Mutations in a minibinder against a Rhizobium tetratricopeptide repeat protein

The target is a tetratricopeptide repeat protein from Rhizobium, possibly a single domain of it.

Target sequence: MPEPRRKWDAAIWLHASIGDAQREDGDLIGALESFQQAAASSDGYANSFVQLGIGTCLYDLGRQEESTDPLLRAYMGEGEEIFEESNPEYLDHLRERKLIG

Starting binder: MKKAEIKDDIIYVYFGKFIIFIPLSSKSYKNKPLQRVFDTEEEEKEFNEKLGDLIKLLKEVLEEIENQ

Modelled complex:
């Protein structure tokens, strides 16, 4: 039986992995819901990959102003590296708003 | 057949001929929670065609963990 911490971490990362797969499958609404569930799981709200998932889904859904906070949280947690290989518009969104350099 | 297991802070998910691993540490992620490495473009295409099945499997694994 896994340790209690591992069960909670597993829930966060499984929700995030479902979200990532849904996004790859073209289901942005489902992906957003899954990343939000990851954020609601234990301390998942502090996870930078979870915040990146929320922010990028919101942005791609056309909800760019709502995307600002989660995208910024991801940046503050892991810096530009977490945006590597992602759409450059996400970082540009934060730069346009003078929130990062 | 075993769907998944947790060993050494990694969730291993057994998905047909693919083994998916989900590290429980953010240090090993760039911007993708799922770790996917394909040897060929055809393997990647095959995997992407089965994303619906993978999502279903991941939800089953999650339900099993949450019901413990």
């Amino acid at each position: 039986m896994p340790e209690p911490r591992r069960k909670w971490d597993a829930a966060i990362w499984l929700h995030a992995s479902i979200g990532d797969a849904q996004r790859e499958d073209g289901d942005l609404i489902g992906a957003l819901e899954s990343f939000q569930q990851a954020a609601a799981s234990s301390d998942g709200y502090a996870n930078s990959f979870v915040q990146l998932g929320i922010g990028t889904c919101l942005y791609d859904l056309g909800r760019q102003e709502e995307s600002t906070d989660p995208l910024l949280r991801a940046y503050m947690g892991e810096g530009e590296e977490i945006f590597e290989e992602s759409n450059p518009e996400y970082l540009d969104h934060l730069r346009e708003r003078k929130l990062i350099g | 057949m075993k769907k998944a297991e947790i060993k050494d802070d990694i969730i291993y998910v057994y998905f047909g001929k693919f083994i998916i691993f989900i590290p429980l540490s953010s240090k090993s992620y760039k911007n993708k929670p799922l770790q996917r490495v394909f040897d060929t473009e055809e393997e990647e295409k095959e995997f992407n065609e089965k994303l619906g099945d993978l999502i279903k499997l991941l939800k089953e694994v999650l339900e099993e963990i949450e019901n413990q």

All structures and effects described here come from computation, not experiment.

Step 1. L24Q+S25R+Q68R alters binder residues that lie against target D9 and A10 (L24), graze W13 (S25) and hydrogen-bond to K7 through the backbone (Q68). The variant scores below the starting design, which stays the running best. R68 keeps its bond, but Q24 loses target D9 and R25 sits near target R6. Weaker packing and repulsion between arginines are plausible causes.

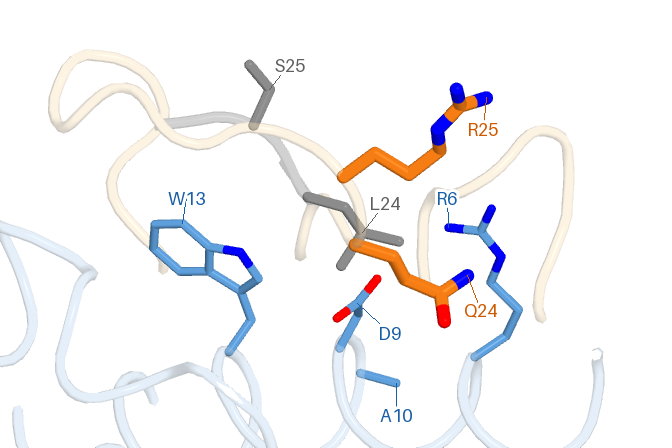
L24Q and S25R near target R6, D9, A10 and W13, with old side chains gray, new ones orange and target residues blue. These views use one predicted model apiece and draw its polar contacts as dashes; the text follows the consensus of the predictions, so the two can differ.

Step 2. L34F+L58A+I65A+E66P changes loop residue L34, on target S17, and three helix residues: L58 on target S17 and I18, I65 on K7 and A10, and E66, which grazes K7 and H15. Predicted binding is greatly reduced, and the set is dropped. No reliable pose emerges. Shortened side chains and a helix-breaking proline may undermine the helix's docking.

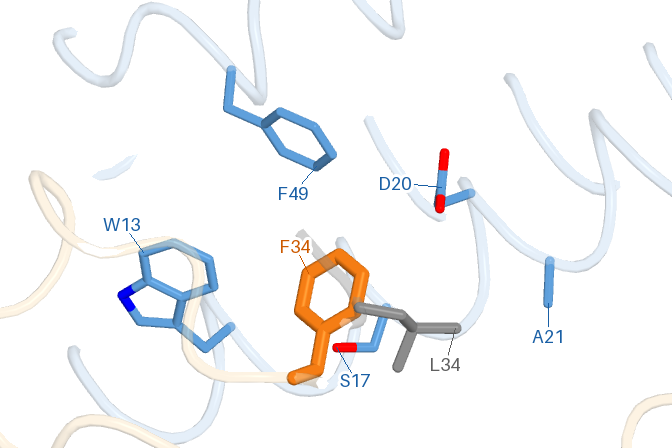
L34F near target W13, S17, D20 and A21.

Step 3. Y29V+P33A+E66L replaces Y29, on target W13, P33, on target W13, A16 and S17, and the marginal E66. This better predicted binder becomes the running best. V29 has no steady contact, but A33 keeps proline's packing and adds a backbone hydrogen bond to target D20, probably through the amide hydrogen that proline lacks. L66 meets target W8, and new backbone bonds join L66 to target K7 and L24 to target W13. These gains may outweigh the lost salt bridge from binder R36 to target D20.

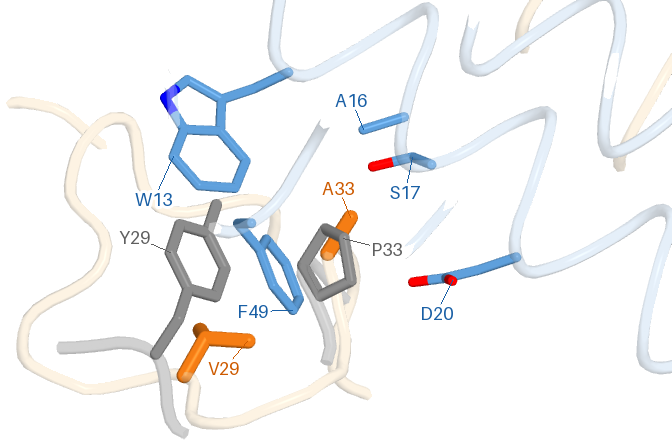
P33A and Y29V near target W13, A16, S17 and D20.

Step 4. S26E changes a loop serine resting on target W13. Predicted binding is essentially unchanged, so serine stays. The glutamate hydrogen-bonds to target N47 and the S48 backbone, but repulsion from nearby target E78 may cancel the gain.

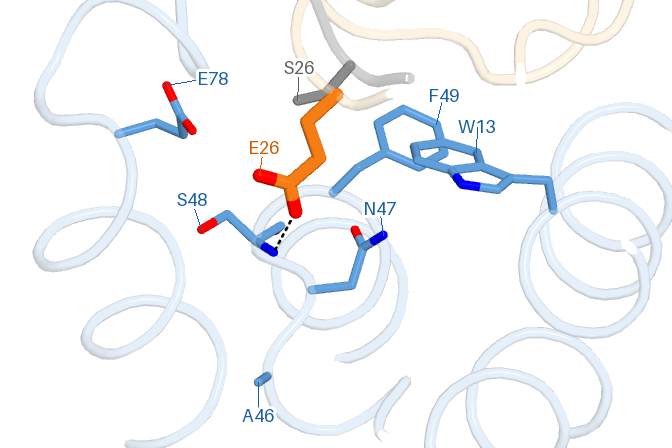
S26E near target W13, N47, S48 and E78.

Step 5. I6L+V29A+K30R+L51Y involves one substantial contact, helix residue L51 on target E24 and D25. I6 skims target R6 and A10, K30 skims F49, and V29 has no steady partner. The calculation strongly disfavors the set, which is discarded. The complex has no dependable pose, so contacts cannot explain the result.

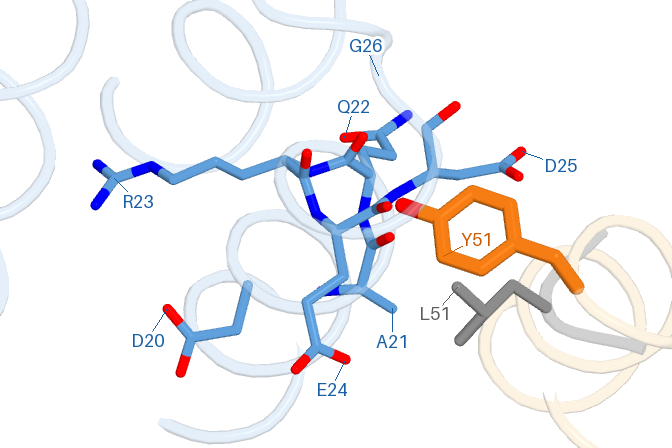
L51Y, laid onto the earlier design's pose, near target A21, E24 and D25.

Step 6. L51N alone replaces the leucine lying against target E24 and D25. It scores about level with the running best and is not kept. N51 hydrogen-bonds to target D25 and the A21 backbone, while binder I22 and I55 lose some packing. At this acidic patch, polar bonds appear to substitute for hydrophobic contact without surpassing it.

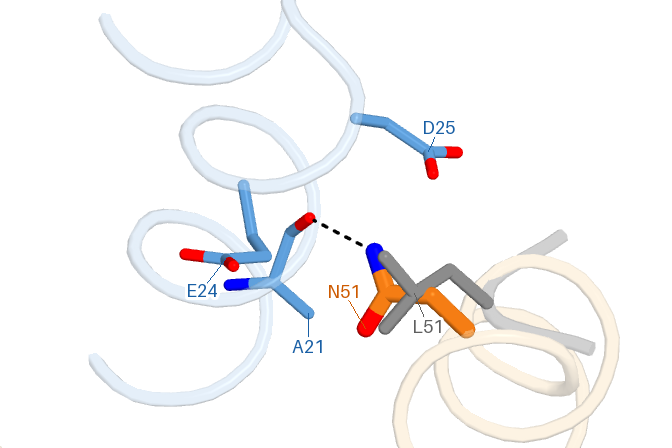
L51N near target A21, E24 and D25.

Step 7. S25K lengthens a loop residue that only brushes target W13. Predicted binding hardly moves, and the running best stands. The lysine finds no steady partner, suggesting that this position contributes little.

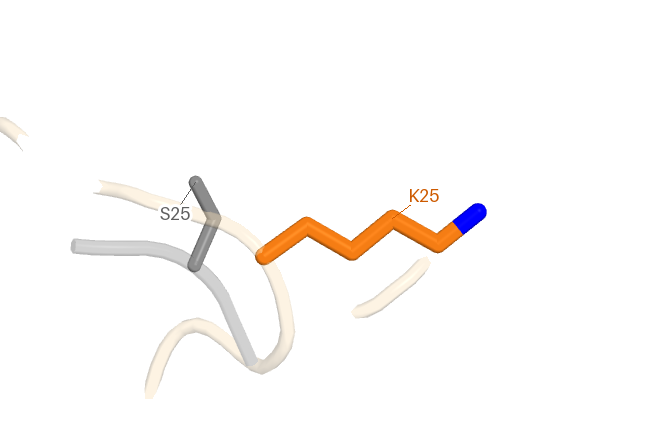
S25K, with no target residue close enough to be drawn.

Step 8. L34F, now alone, replaces the loop leucine on target S17. It is superior by the score and is carried forward. The ring spans target S17, D20 and A21, probably covering the short side chains of this helix face better than leucine does. Binder V29, N31 and K32 also gain contacts with target W13, E85 and E24, respectively, although L24 loses its backbone bond. L34F by itself therefore does not account for step 2.

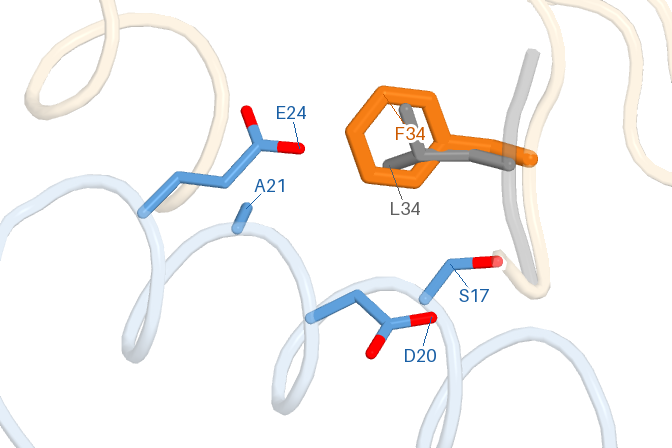
L34F near target S17, D20, A21 and E24.

Step 9. I22A+L24F+V29H+L62M changes three residues around target W13: strand residue I22, also on target S17, L24, also on D9 and A10, and V29, also on F49. L62 covers target A11, L14 and H15. The variant scores far below the running best and is dropped. F24 reaches target R6, but A22 loses S17, H29 makes only glancing contacts and M62 leaves A11. Looser packing along the target helix is the likely cost.

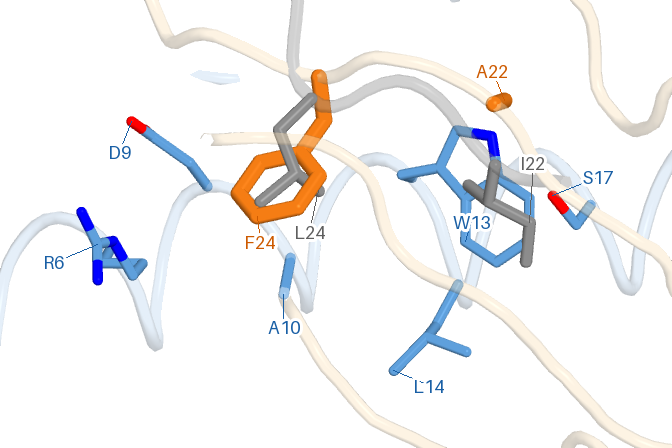
L24F and I22A near target R6, A10, W13 and S17.

Step 10. I6M+I22T+I65F replaces isoleucines on target R6 (I6), W13 and S17 (I22), and K7, A10 and L14 (I65). The result is a much poorer predicted binder and is not retained. M6 and T22 only skim their partners, and F65 loses target K7. Threonine is branched like isoleucine but probably too small and polar to support the target tryptophan.

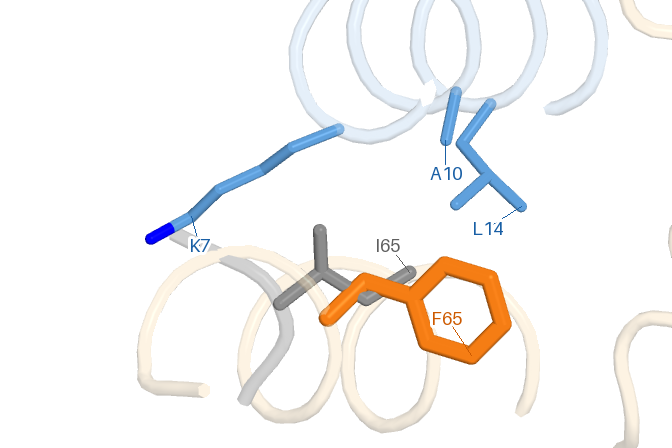
I65F near target K7, A10 and L14.

Step 11. P23V+V29W+N31L+L62V alters P23, which grazes target W13, V29 on target W13 and F49, N31, bonded to E85, and L62 on A11, L14 and H15. Predicted binding is reduced, leaving the running best in place. V23 and W29 make only light contact, L31 cannot hydrogen-bond through its side chain, and the shorter V62 misses target A11. The lost bond and packing may both matter.

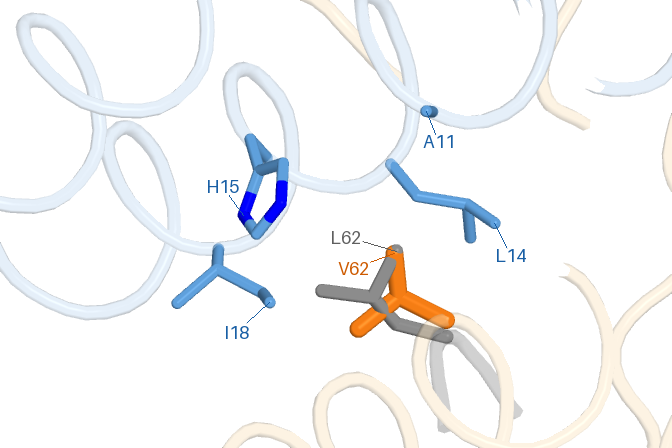
L62V near target A11, L14 and H15.

Step 12. S26G+N31S+F34H+L58E changes the contacts with target W13 (S26), E85 (N31), S17, D20 and A21 (F34), and S17 and I18 (L58). It is far inferior by the score and is set aside. G26 retains little contact, and S31 and H34 have no steady partners. E58 hydrogen-bonds to target S17, but placing a charge against I18 is probably costly.

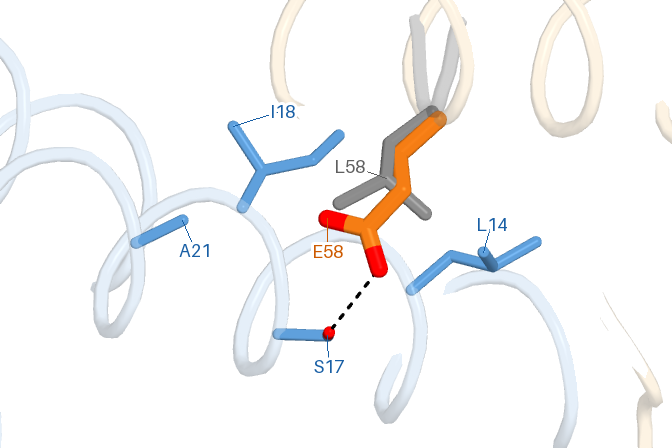
L58E near target L14, S17, I18 and A21.

Step 13. I22L+K32W+R36Y replaces I22, on target W13 and S17, and two basic loop residues, each salt-bridged to target E24. The calculation strongly disfavors it, so the running best remains. W32 disengages, Y36 makes only faint contact, and L22 trades target W13 for L14. Binder L24 and S26 also leave target W13. Losing charge pairing and tryptophan packing together likely explains the drop.

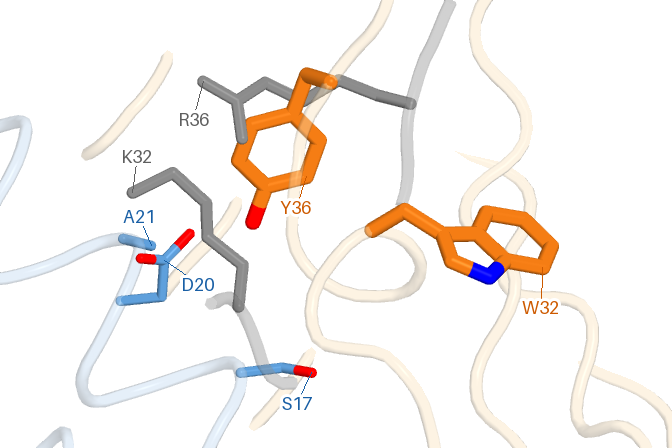
K32W and R36Y near target S17, D20 and A21, with the old binder laid onto the new pose.

Step 14. S26M+L51K+L54V alters S26 on target W13, L51 on target E24 and D25, and L54, which brushes A21. The variant scores below the running best and is not adopted. M26 reaches target F49, E78 and I82, and K51 forms a salt bridge with E24. However, V54 loses contact, binder N31 loses its bond to target E85, and K32 no longer packs against target E24. The new contacts may come at the expense of the loop's existing ones.

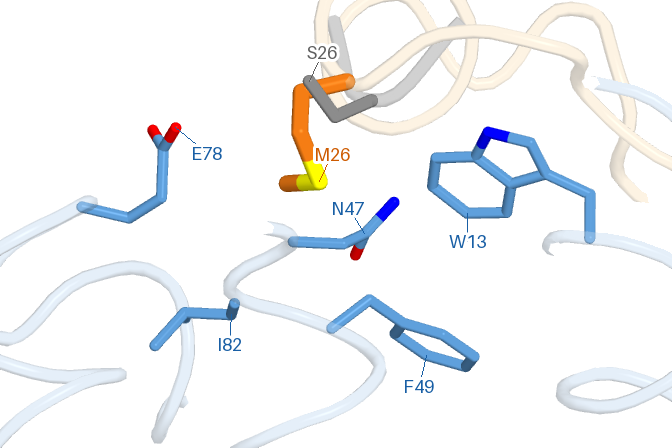
S26M near target W13, F49, E78 and I82.

Step 15. S26V+L54W+I65Y enlarges S26 on target W13, L54 beside target A21, and I65 on K7, A10 and L14. Predicted binding falls sharply, and the set is discarded. V26 adds target E78, but W54 gains nothing and Y65 loses L14. Binder I22, N31 and K32 also shed contacts, suggesting that the added bulk unsettles the fit.

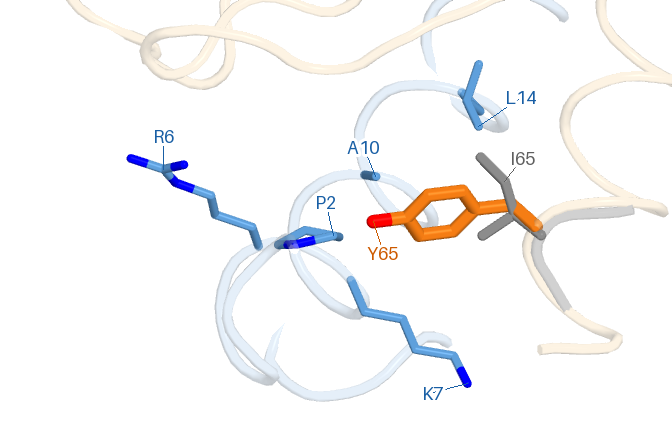
I65Y near target K7, A10 and L14.

Step 16. I11M+I22R+K32V+F34Q changes the strand residues on target A10 and L14 (I11) and W13 and S17 (I22), the salt bridge to target E24 (K32), and the ring over S17, D20 and A21 (F34). This much poorer predicted binder is dropped. The pose shifts: M11, R22 and V32 all meet target W13, while Q34 moves to F49. Removing the ring and salt bridge probably frees the loop from its site.

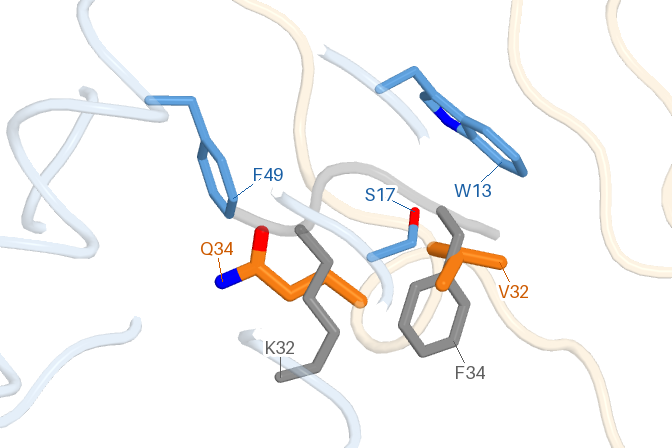
F34Q and K32V near target W13, S17 and F49, with the old binder laid onto the new pose.

Step 17. I22M+L24V+F34L+K59E alters I22 and L24, both on target W13, reverts F34, and reverses the charge of K59, which rests on target I18. It scores far below the running best and is not kept. M22 adds target L14, but V24 loses W13, L34 loses S17, and E59 only grazes I18. New backbone bonds from binder S25 and S28 apparently cannot replace this packing.

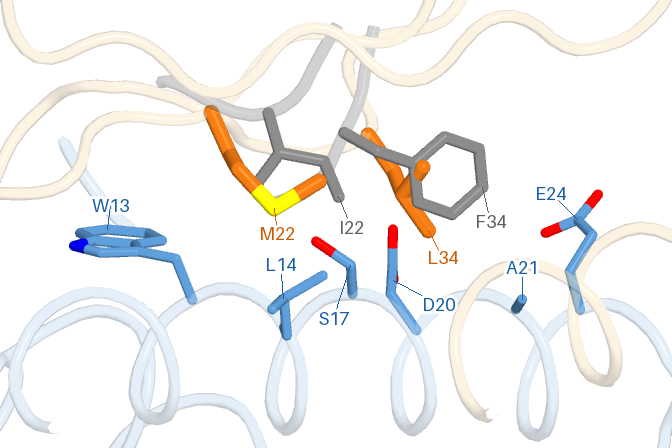
F34L and I22M near target W13, S17, D20 and A21.

Step 18. F34Y+D39E+T40S+I65Q changes the ring on target S17, D20 and A21, two loop residues without steady contacts, and I65 on target K7, A10 and L14. Predicted binding is improved, and the variant becomes the running best. Y34 keeps the ring's partners, E39 and S40 remain unengaged, and Q65 retains only target L14. Binder V29 leaves target W13, and L66 loses its backbone bond. The contacts do not explain the gain, and no single mutation can be credited.

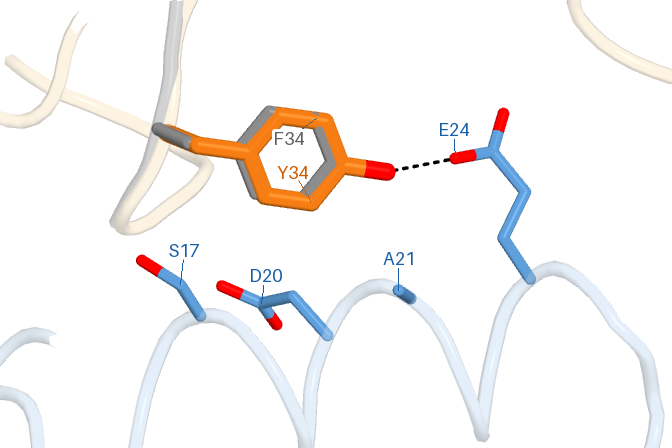
F34Y near target S17, D20, A21 and E24.

The best design overall is that of step 18, carrying Y29V+P33A+L34Y+D39E+T40S+I65Q+E66L. It scores far above the start, and its interface is predicted with confidence.

Final binder: MKKAEIKDDIIYVYFGKFIIFIPLSSKSVKNKAYQRVFESEEEEKEFNEKLGDLIKLLKEVLEEQLNQ

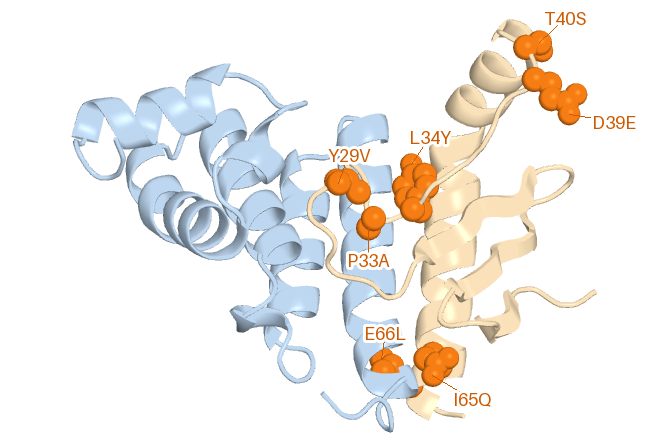
The final complex, with the target pale blue, the binder pale orange and side chains that differ from the start as orange spheres.

The predictions favor close, mostly aliphatic packing along the target helix from R6 to D25. Binder I11, I22 and L24 cover target A10, W13, L14 and S17, while binder L51, I55, L58, V61 and L62 run from target D25 back to A11. In the loop, the calculation favors phenylalanine or tyrosine at position 34, with phenylalanine the only isolated gain, and alanine at 33, whose backbone can bond to target D20. Polar partners complete the interface: binder D9 with target R6, N31 with target E85, and K32 with target E24. Binder positions 25, 26 and 51 each tolerate a polar substitution without benefit.

The predictions argue against replacing binder I22, L24, L58 or L62, removing the charge at 32, placing an aromatic ring at 65, or putting proline in the helix. These cautions rest on combined mutations, so individual blame is uncertain. Added hydrogen bonds or salt bridges bring no predicted gain when offset by nearby like charges or disturbed loop contacts.